Editing a nanobody against a spore coat protein

The target is a spore coat protein from the Bacillaceae, or possibly one domain of it: MGLRCLCGVDSKTVVNVSLKTSDCRRNGPLTITVDACASRLALSSVSATFVDQNGRNPNRSFSFSSTSIQVVSCTQDNGTCIVRLAGMGLVSGETTPRQFIIAFRNNPDPAADQIIRFSITGFVDLVRIAYLKPDLTFIGCL

The binder is a nanobody of 114 residues, which starts as: QVQLQESGGGLVQAGGSLRLSCAASGSTSSIDSMGWYRQAPGKQREFVAISFGGFIFYAGSVKGRFTISRDNAKNTVYLQMNSLEPEDTAVYYCNVYTLYDNYWGQGTQVTVSA

The predicted pose of the binder on its target:
Amino acid sequence: MGLRCLCGVDSKTVVNVSLKTSDCRRNGPLTITVDACASRLALSSVSATFVDQNGRNPNRSFSFSSTSIQVVSCTQDNGTCIVRLAGMGLVSGETTPRQFIIAFRNNPDPAADQIIRFSITGFVDLVRIAYLKPDLTFIGCL
Amino acid sequence: QVQLQESGGGLVQAGGSLRLSCAASGSTSSIDSMGWYRQAPGKQREFVAISFGGFIFYAGSVKGRFTISRDNAKNTVYLQMNSLEPEDTAVYYCNVYTLYDNYWGQGTQVTVSA
Repeated sequence: MGLRCLCGVDSKTVVNVSLKTSDCRRNGPLTITVDACASRLALSSVSATFVDQNGRNPNRSFSFSSTSIQVVSCTQDNGTCIVRLAGMGLVSGETTPRQFIIAFRNNPDPAADQIIRFSITGFVDLVRIAYLKPDLTFIGCL
Repeated sequence: QVQLQESGGGLVQAGGSLRLSCAASGSTSSIDSMGWYRQAPGKQREFVAISFGGFIFYAGSVKGRFTISRDNAKNTVYLQMNSLEPEDTAVYYCNVYTLYDNYWGQGTQVTVSA
């Protein structure tokens, strides 16, 4: 009973994304590792690595690691589950944590699962929805 | 698509209060989250508050002073800003995510004088 997770994500996946920075867009693979549960926020985490597709300027690539997960929420919408994470985390090369919001849509067909939001405040934001490789475990919206 | 109309900004003395509003119109049935961001001169846009999935999240710098609320019948989000400080001076932007895209308001200026 108290050990079950009713809302969360347990996943490691790679997805090709377009990210907006100040005035630029960057394209490339984003690897996301999430282990998050609404009933166990202190044990929850997310990390991500983005590699710029061009590869010519390593400063256009980054990693991100959560320092705290403050929200995990799940909402059902027409047979899909939207799982949202929010909190604080560190971008590689920085010492001050930034706020972040990441959201996933879990579809009945796992091949249709999506990342619908990836925002690190003042740093990057996902330009458009991207489809995930089928290796996700979503928990919630049941 | 979705159109946003912001209001409620202005000039206020330190310690004062303002209430911002942002009304969404158009294809509003797919609205997922509504929130507020701000940008001070010479700084990057920063997160203030968001309402999504029945949950509310605040930036640490405004927690306890600002309150976000949402009227789903009017598709309107509010930001009640209390105990304002000069450091809260910024253009405040409404942000709305639908299931397919995101939308930004034009911004409303908030100026907090000492």

Every structure and every change in binding described here is a computed prediction, not a measurement. Residues are numbered sequentially along each chain, without an antibody numbering scheme.

The site lies mostly on the target's strands. From the binder's CDR1, Asp32 forms a salt bridge with target Arg84, and Ser33 hydrogen-bonds to target Arg117. In CDR2, Ile50, Phe52, Phe55 and Phe57 together cover target Gln70, Val71, Ser73, Arg84, Ala86 and Ile101. The binder's framework residue Phe47 rests on target Gln99 and Thr121, while Tyr97 of CDR3 meets target Arg117 and Asp125. Each trial edits the best binder so far, called the parent.

What does p.Asn95Asp do in CDR3? It is predicted to weaken binding. Binder Asn95 only grazes target Arg117, and although an acid near an arginine looks attractive, the variant cannot be placed reliably on the target. So faint a contact does not explain the loss.

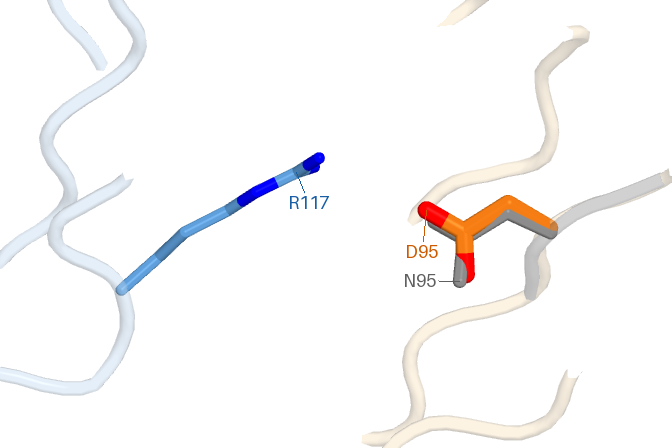
The edit p.Asn95Asp is overlaid on the parent's pose near target Arg117, with the old side chain gray, the new one orange and the target's residues blue. These views use one predicted model apiece and draw its polar contacts as dashes; the text goes by what most predictions agree on, which may be fewer bonds.

How does p.Tyr97Thr fare in the same loop? Predicted binding weakens, and the starting design remains the parent. The tyrosine lies against target Arg117 and hydrogen-bonds to target Asp125, whereas the threonine variant has no dependable pose. A short, branched side chain probably cannot replace a flat ring against arginine.

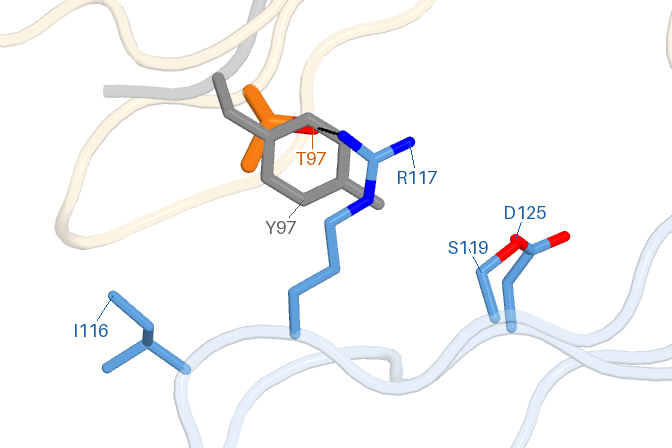
The edit p.Tyr97Thr is shown with target Ile116, Arg117, Ser119 and Asp125.

What about p.Phe52Leu in CDR2? This edit is predicted to strengthen binding, and the variant becomes the parent. Phenylalanine touches target Val71, Arg84 and Ala86; leucine keeps Arg84 and exchanges the others for Ile101. A smaller, nonpolar side chain may fit better between that isoleucine and the arginine's hydrocarbon stem.

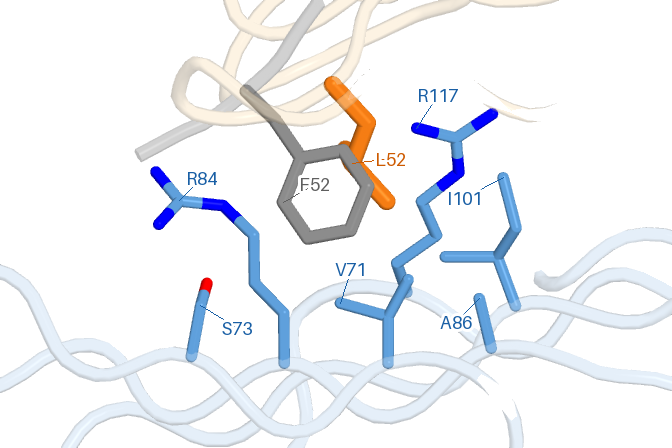
The edit p.Phe52Leu appears among target Val71, Ser73, Arg84, Ala86, Ile101 and Arg117.

What happens when CDR1 and CDR2 change together, in p.Ser33Tyr + p.Phe55Leu? The pair is predicted to weaken binding greatly and is dropped. In the parent, Ser33 hydrogen-bonds to target Arg117 and Phe55 rests on target Val71 and Ser73, but the variant's placement is uncertain. Tyrosine may crowd the serine's space, though neither edit is tested alone.

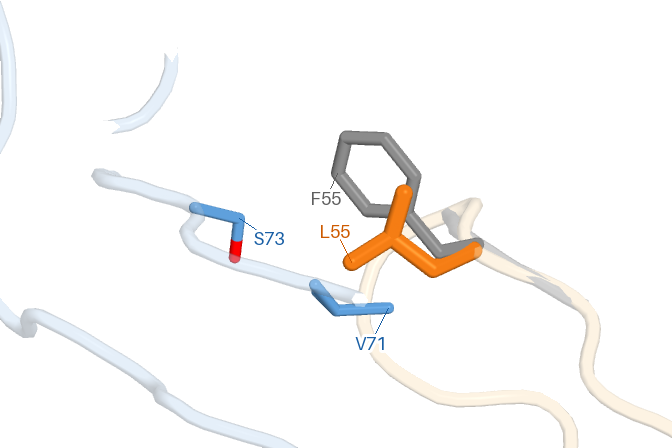
The edit p.Phe55Leu is laid onto the parent's pose beside target Val71 and Ser73.

Suppose the edit is p.Phe55Lys, a charge in place of a ring? Binding is predicted to strengthen greatly, so Lys55 joins Leu52 in the parent. Lysine keeps the contact with target Val71, plausibly through its methylene groups, and gives up target Ser73. Elsewhere, binder Gln44 gains a hydrogen bond to target Arg98, and binder Tyr100 settles against target Ile129. The benefit may therefore come from how the whole nanobody sits.

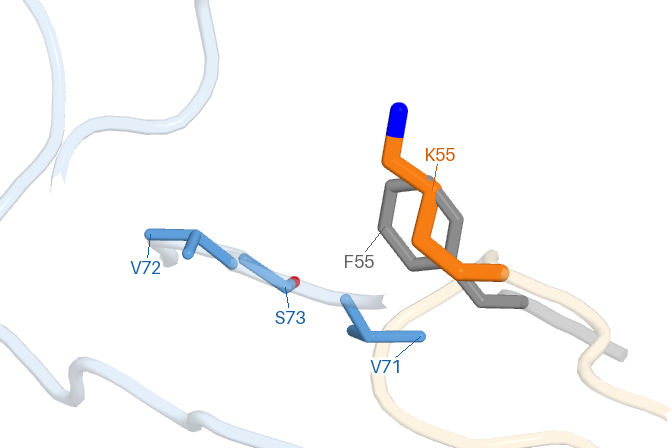
The edit p.Phe55Lys is drawn with target Val71, Val72 and Ser73.

What would you expect from p.Asp32Glu + p.Leu99Val? Together they are predicted to weaken binding sharply. The parent's Asp32 lies against target Arg84 in a salt bridge, and its Leu99, in CDR3, touches target Ile82. No convincing complex emerges for the variant. Both edits preserve chemical character, which suggests that length or shape matters at one or both positions.

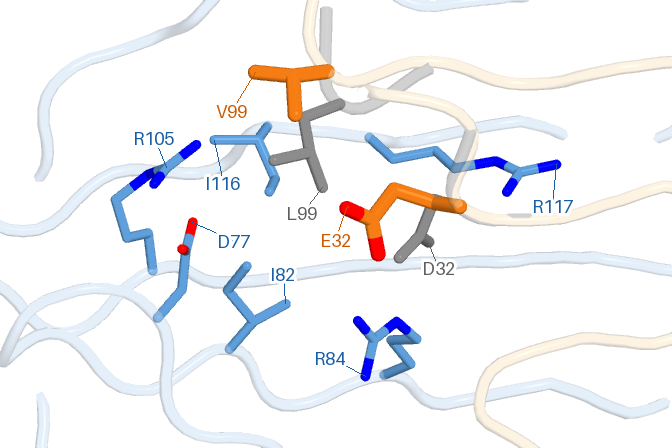
The edits p.Asp32Glu + p.Leu99Val are overlaid on the parent's pose with target Asp77, Ile82, Arg84, Arg105, Ile116 and Arg117.

How does CDR2 respond to p.Leu52Pro? A large weakening of binding is predicted. Leucine contacts target Arg84 and Ile101, while the proline variant finds no settled position. Proline reaches less far and restricts the backbone, so it may both leave a gap and distort the loop.

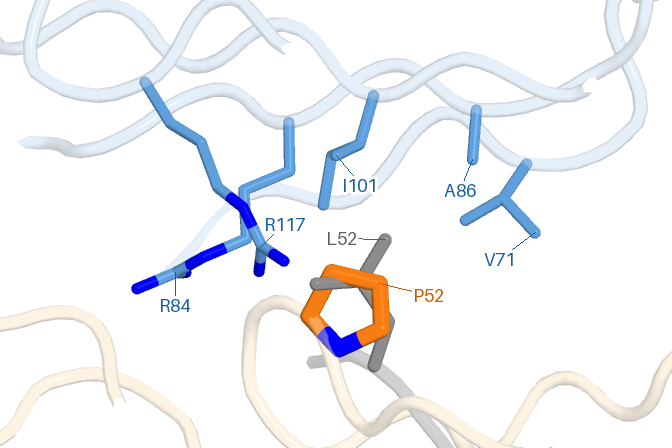
The edit p.Leu52Pro is shown with target Val71, Arg84, Ala86, Ile101 and Arg117.

What follows from p.Asp32Gln, an amide for an acid? It is predicted to weaken binding greatly. Aspartate pairs with target Arg84, and with glutamine the pose becomes unreliable. A neutral side chain cannot form that salt bridge, which is a likely cause, though the added length may also count.

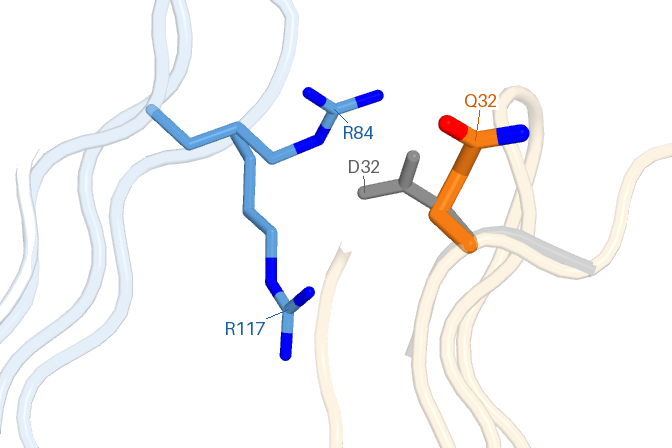
The edit p.Asp32Gln is laid onto the parent's pose near target Arg84 and Arg117.

Further along CDR2, what does p.Phe57Thr do? Predicted binding becomes far weaker. In this parent, Phe57 spreads over target Gln70, Ala86, Gly87, Met88 and Gln99. Threonine merely brushes target Gln70 and Val71, and binder Tyr100 leaves target Ile129. A small polar group seems poorly suited to a patch with a nonpolar centre.

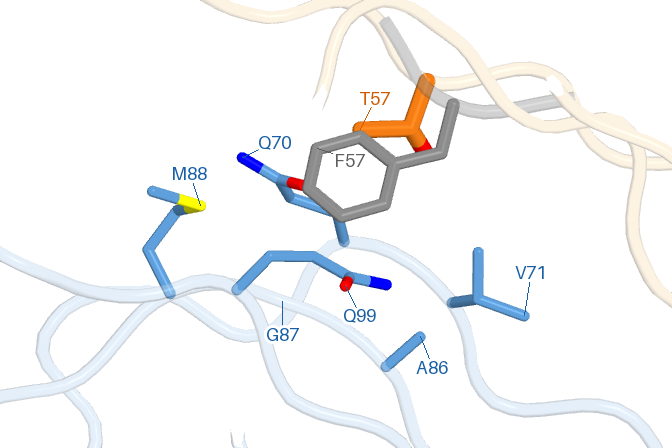
The edit p.Phe57Thr appears with target Gln70, Val71, Ala86, Gly87, Met88 and Gln99.

And the combination p.Asp32Ser + p.Phe57Tyr? It is predicted to weaken binding severely. Serine removes the charge that pairs with target Arg84, while tyrosine adds a hydroxyl to the ring covering target Ala86, Gly87 and Met88. The variant has no trustworthy pose, and this trial cannot divide the blame.

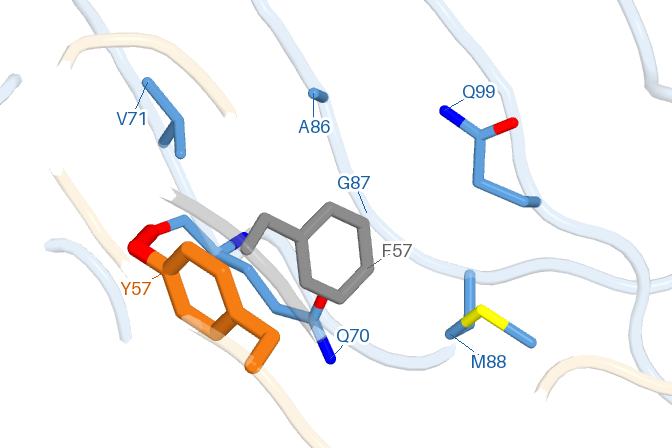
The p.Phe57Tyr edit of the pair is drawn with target Gln70, Val71, Ala86, Gly87, Met88 and Gln99.

What, then, does p.Phe57Tyr do alone? By itself it is predicted to weaken binding greatly. Tyrosine retains target Gln70 and Ala86 and adds Val71, but loses Gly87, Met88 and Gln99. As with threonine, the patch may disfavor a hydroxyl, which is costly to bury without a partner.

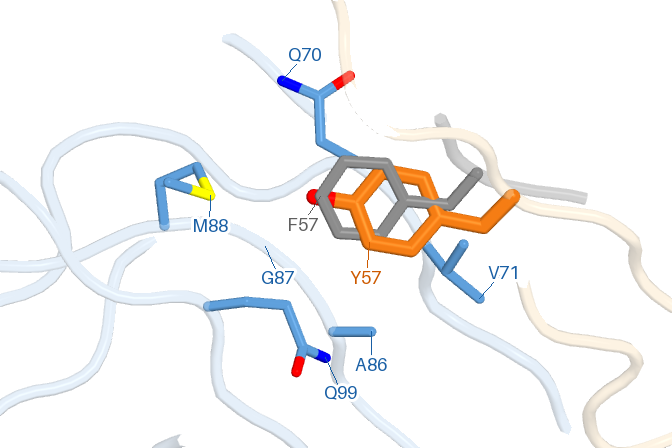
The single edit p.Phe57Tyr is shown with target Gln70, Val71, Ala86, Gly87, Met88 and Gln99.

Where does p.Phe57Leu fall? Predicted binding is essentially unchanged, and the parent keeps Phe57. Of the ring's contacts, leucine retains only target Gln70. Binder Tyr37 loses its hydrogen bond to target Gln99 and binder Tyr100 leaves target Ile129, while binder Tyr97 gains a hydrogen bond to target Ser119. These contacts hardly explain an even result, but nonpolar character may matter more at position 57 than the area covered.

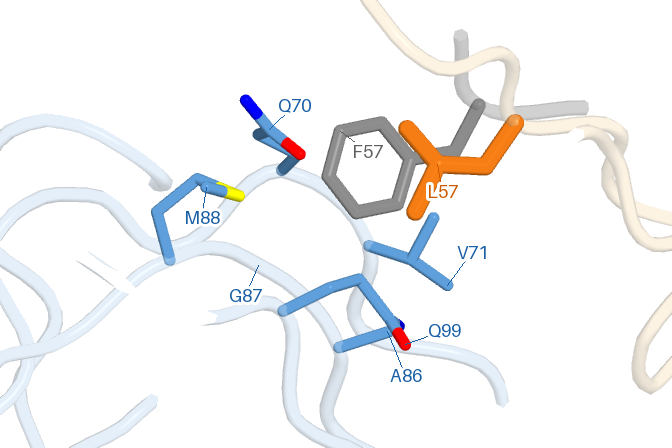
The edit p.Phe57Leu appears beside target Gln70, Val71, Ala86, Gly87, Met88 and Gln99.

Back in CDR3, what comes of p.Tyr97Arg? The edit is predicted to weaken binding by a wide margin. It removes the ring on target Arg117 and the hydroxyl bonded to target Asp125, and no reliable arrangement takes their place. Arginine could in principle pair with Asp125, but it probably suffers from the like charge of Arg117.

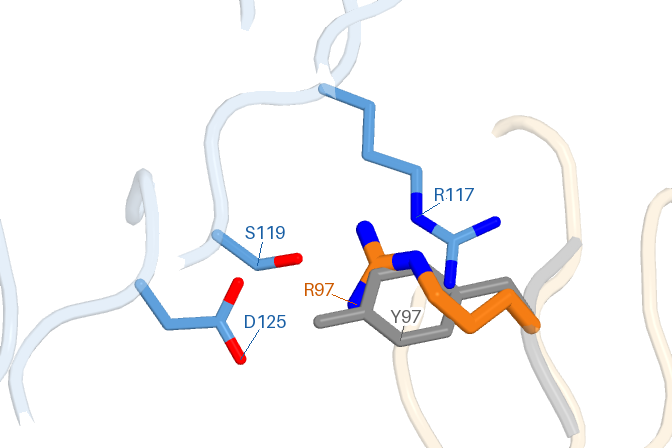
The edit p.Tyr97Arg is overlaid on the parent's pose with target Arg117, Ser119 and Asp125.

What is the effect of p.Gly53Ser in CDR2? Binding is predicted to weaken greatly. Glycine hydrogen-bonds to target Ser73 through its backbone. Serine bonds to both target Ser73 and Arg84, yet binder Tyr100 loses touch with target Ile129. Making room for a side chain may strain the loop or tilt the binder, outweighing the new bond.

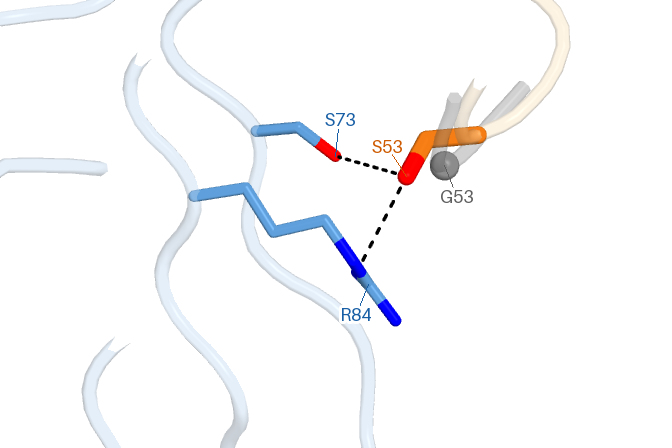
The edit p.Gly53Ser is drawn with target Ser73 and Arg84.

How does p.Phe57Met + p.Tyr97Phe turn out? The pair is predicted to strengthen binding, and both edits enter the parent. Methionine, flexible and nonpolar, covers target Gln70, Ala86, Gly87, Met88 and Gln99 as the ring did. Binder Phe97 stays against target Arg117 without the hydrogen bond to target Asp125, which suggests that the ring is the important part there. Neither edit is isolated, and their contacts do not reveal the source of the gain.

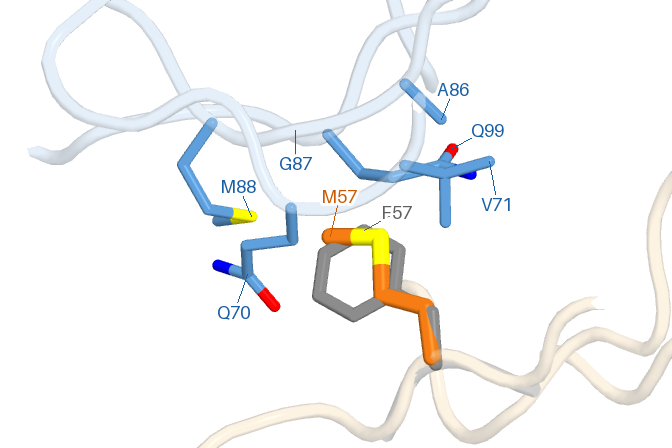
The edit p.Phe57Met is shown among target Gln70, Val71, Ala86, Gly87, Met88 and Gln99.

What of two aromatic replacements, p.Leu52Phe + p.Asn95Trp? They are predicted to weaken binding greatly. In this parent, Leu52 leans on target Arg84 and Asn95 just skims target Arg117; the variant cannot be placed with confidence. Restoring phenylalanine undoes an earlier favorable edit and tryptophan may be too bulky, but their shares are unknown.

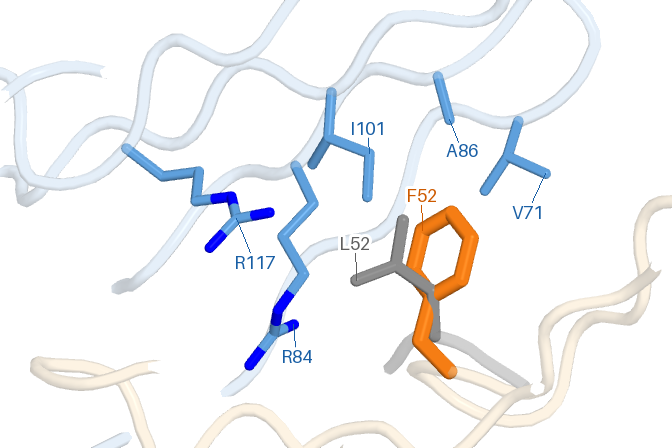
The edit p.Leu52Phe appears with target Val71, Arg84, Ala86, Ile101 and Arg117.

What does p.Leu52Arg bring? It is predicted to weaken binding sharply, so the parent stands. Leucine rests against target Arg84, whereas the arginine variant lacks a credible pose. A positive charge close to target Arg84 and Arg117 is probably repelled.

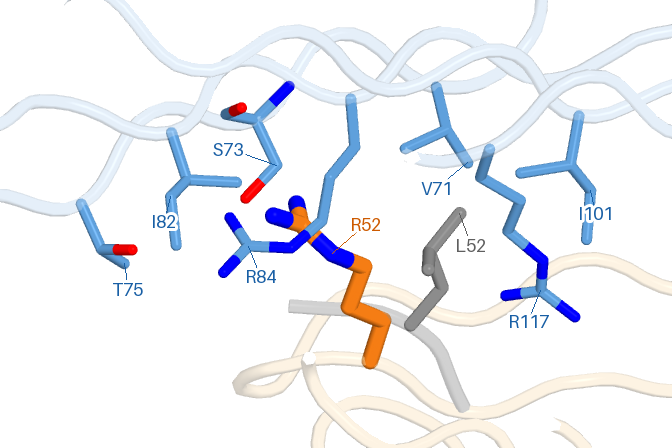
The edit p.Leu52Arg is laid onto the parent's pose with target Val71, Ser73, Thr75, Ile82, Arg84, Ile101 and Arg117.

The best design overall carries p.Phe52Leu + p.Phe55Lys + p.Phe57Met + p.Tyr97Phe and is predicted to bind far more strongly than the start, through a confidently modelled interface. Its sequence is: QVQLQESGGGLVQAGGSLRLSCAASGSTSSIDSMGWYRQAPGKQREFVAISLGGKIMYAGSVKGRFTISRDNAKNTVYLQMNSLEPEDTAVYYCNVFTLYDNYWGQGTQVTVSA

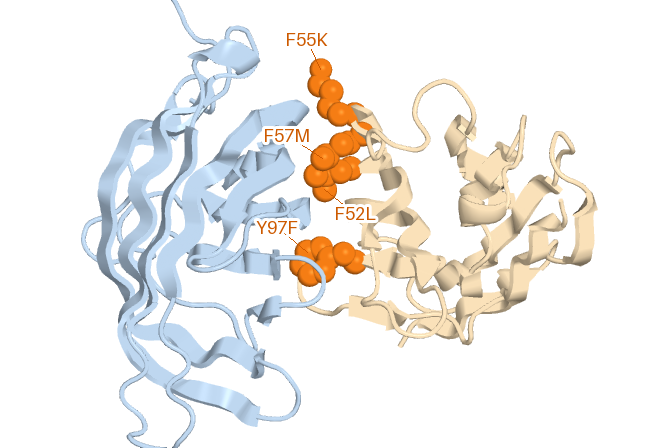
The whole final complex is shown with the target pale blue, the binder pale orange and the side chains that differ from the start as orange spheres.

So what does this target want from a binder? Around target Arg84, the predictions favor a short acid, aspartate, at binder position 32 and leucine at 52, with glycine at 53 offering its backbone to target Ser73. Against target Arg117 they favor an aromatic ring at binder position 97, whose hydroxyl appears dispensable, with Ser33 and Asn95 left as they are. Over target Ala86, Gly87 and Met88, they favor a nonpolar side chain at binder position 57, with methionine doing best when accompanied by Phe97. Beside target Val71, they prefer lysine to phenylalanine at binder position 55.

The modelled interface also draws on the binder's framework, where Tyr37 and Phe47 meet target Gln99 and Gln44 bonds to target Arg98, and on CDR3, where Leu99 and Tyr100 rest on target Ile82 and Ile129. The predictions argue against removing the charge at binder position 32, placing arginine at 52 or 97, or introducing proline at 52, serine at 53, a hydroxyl at 57, aspartate at 95 or threonine at 97.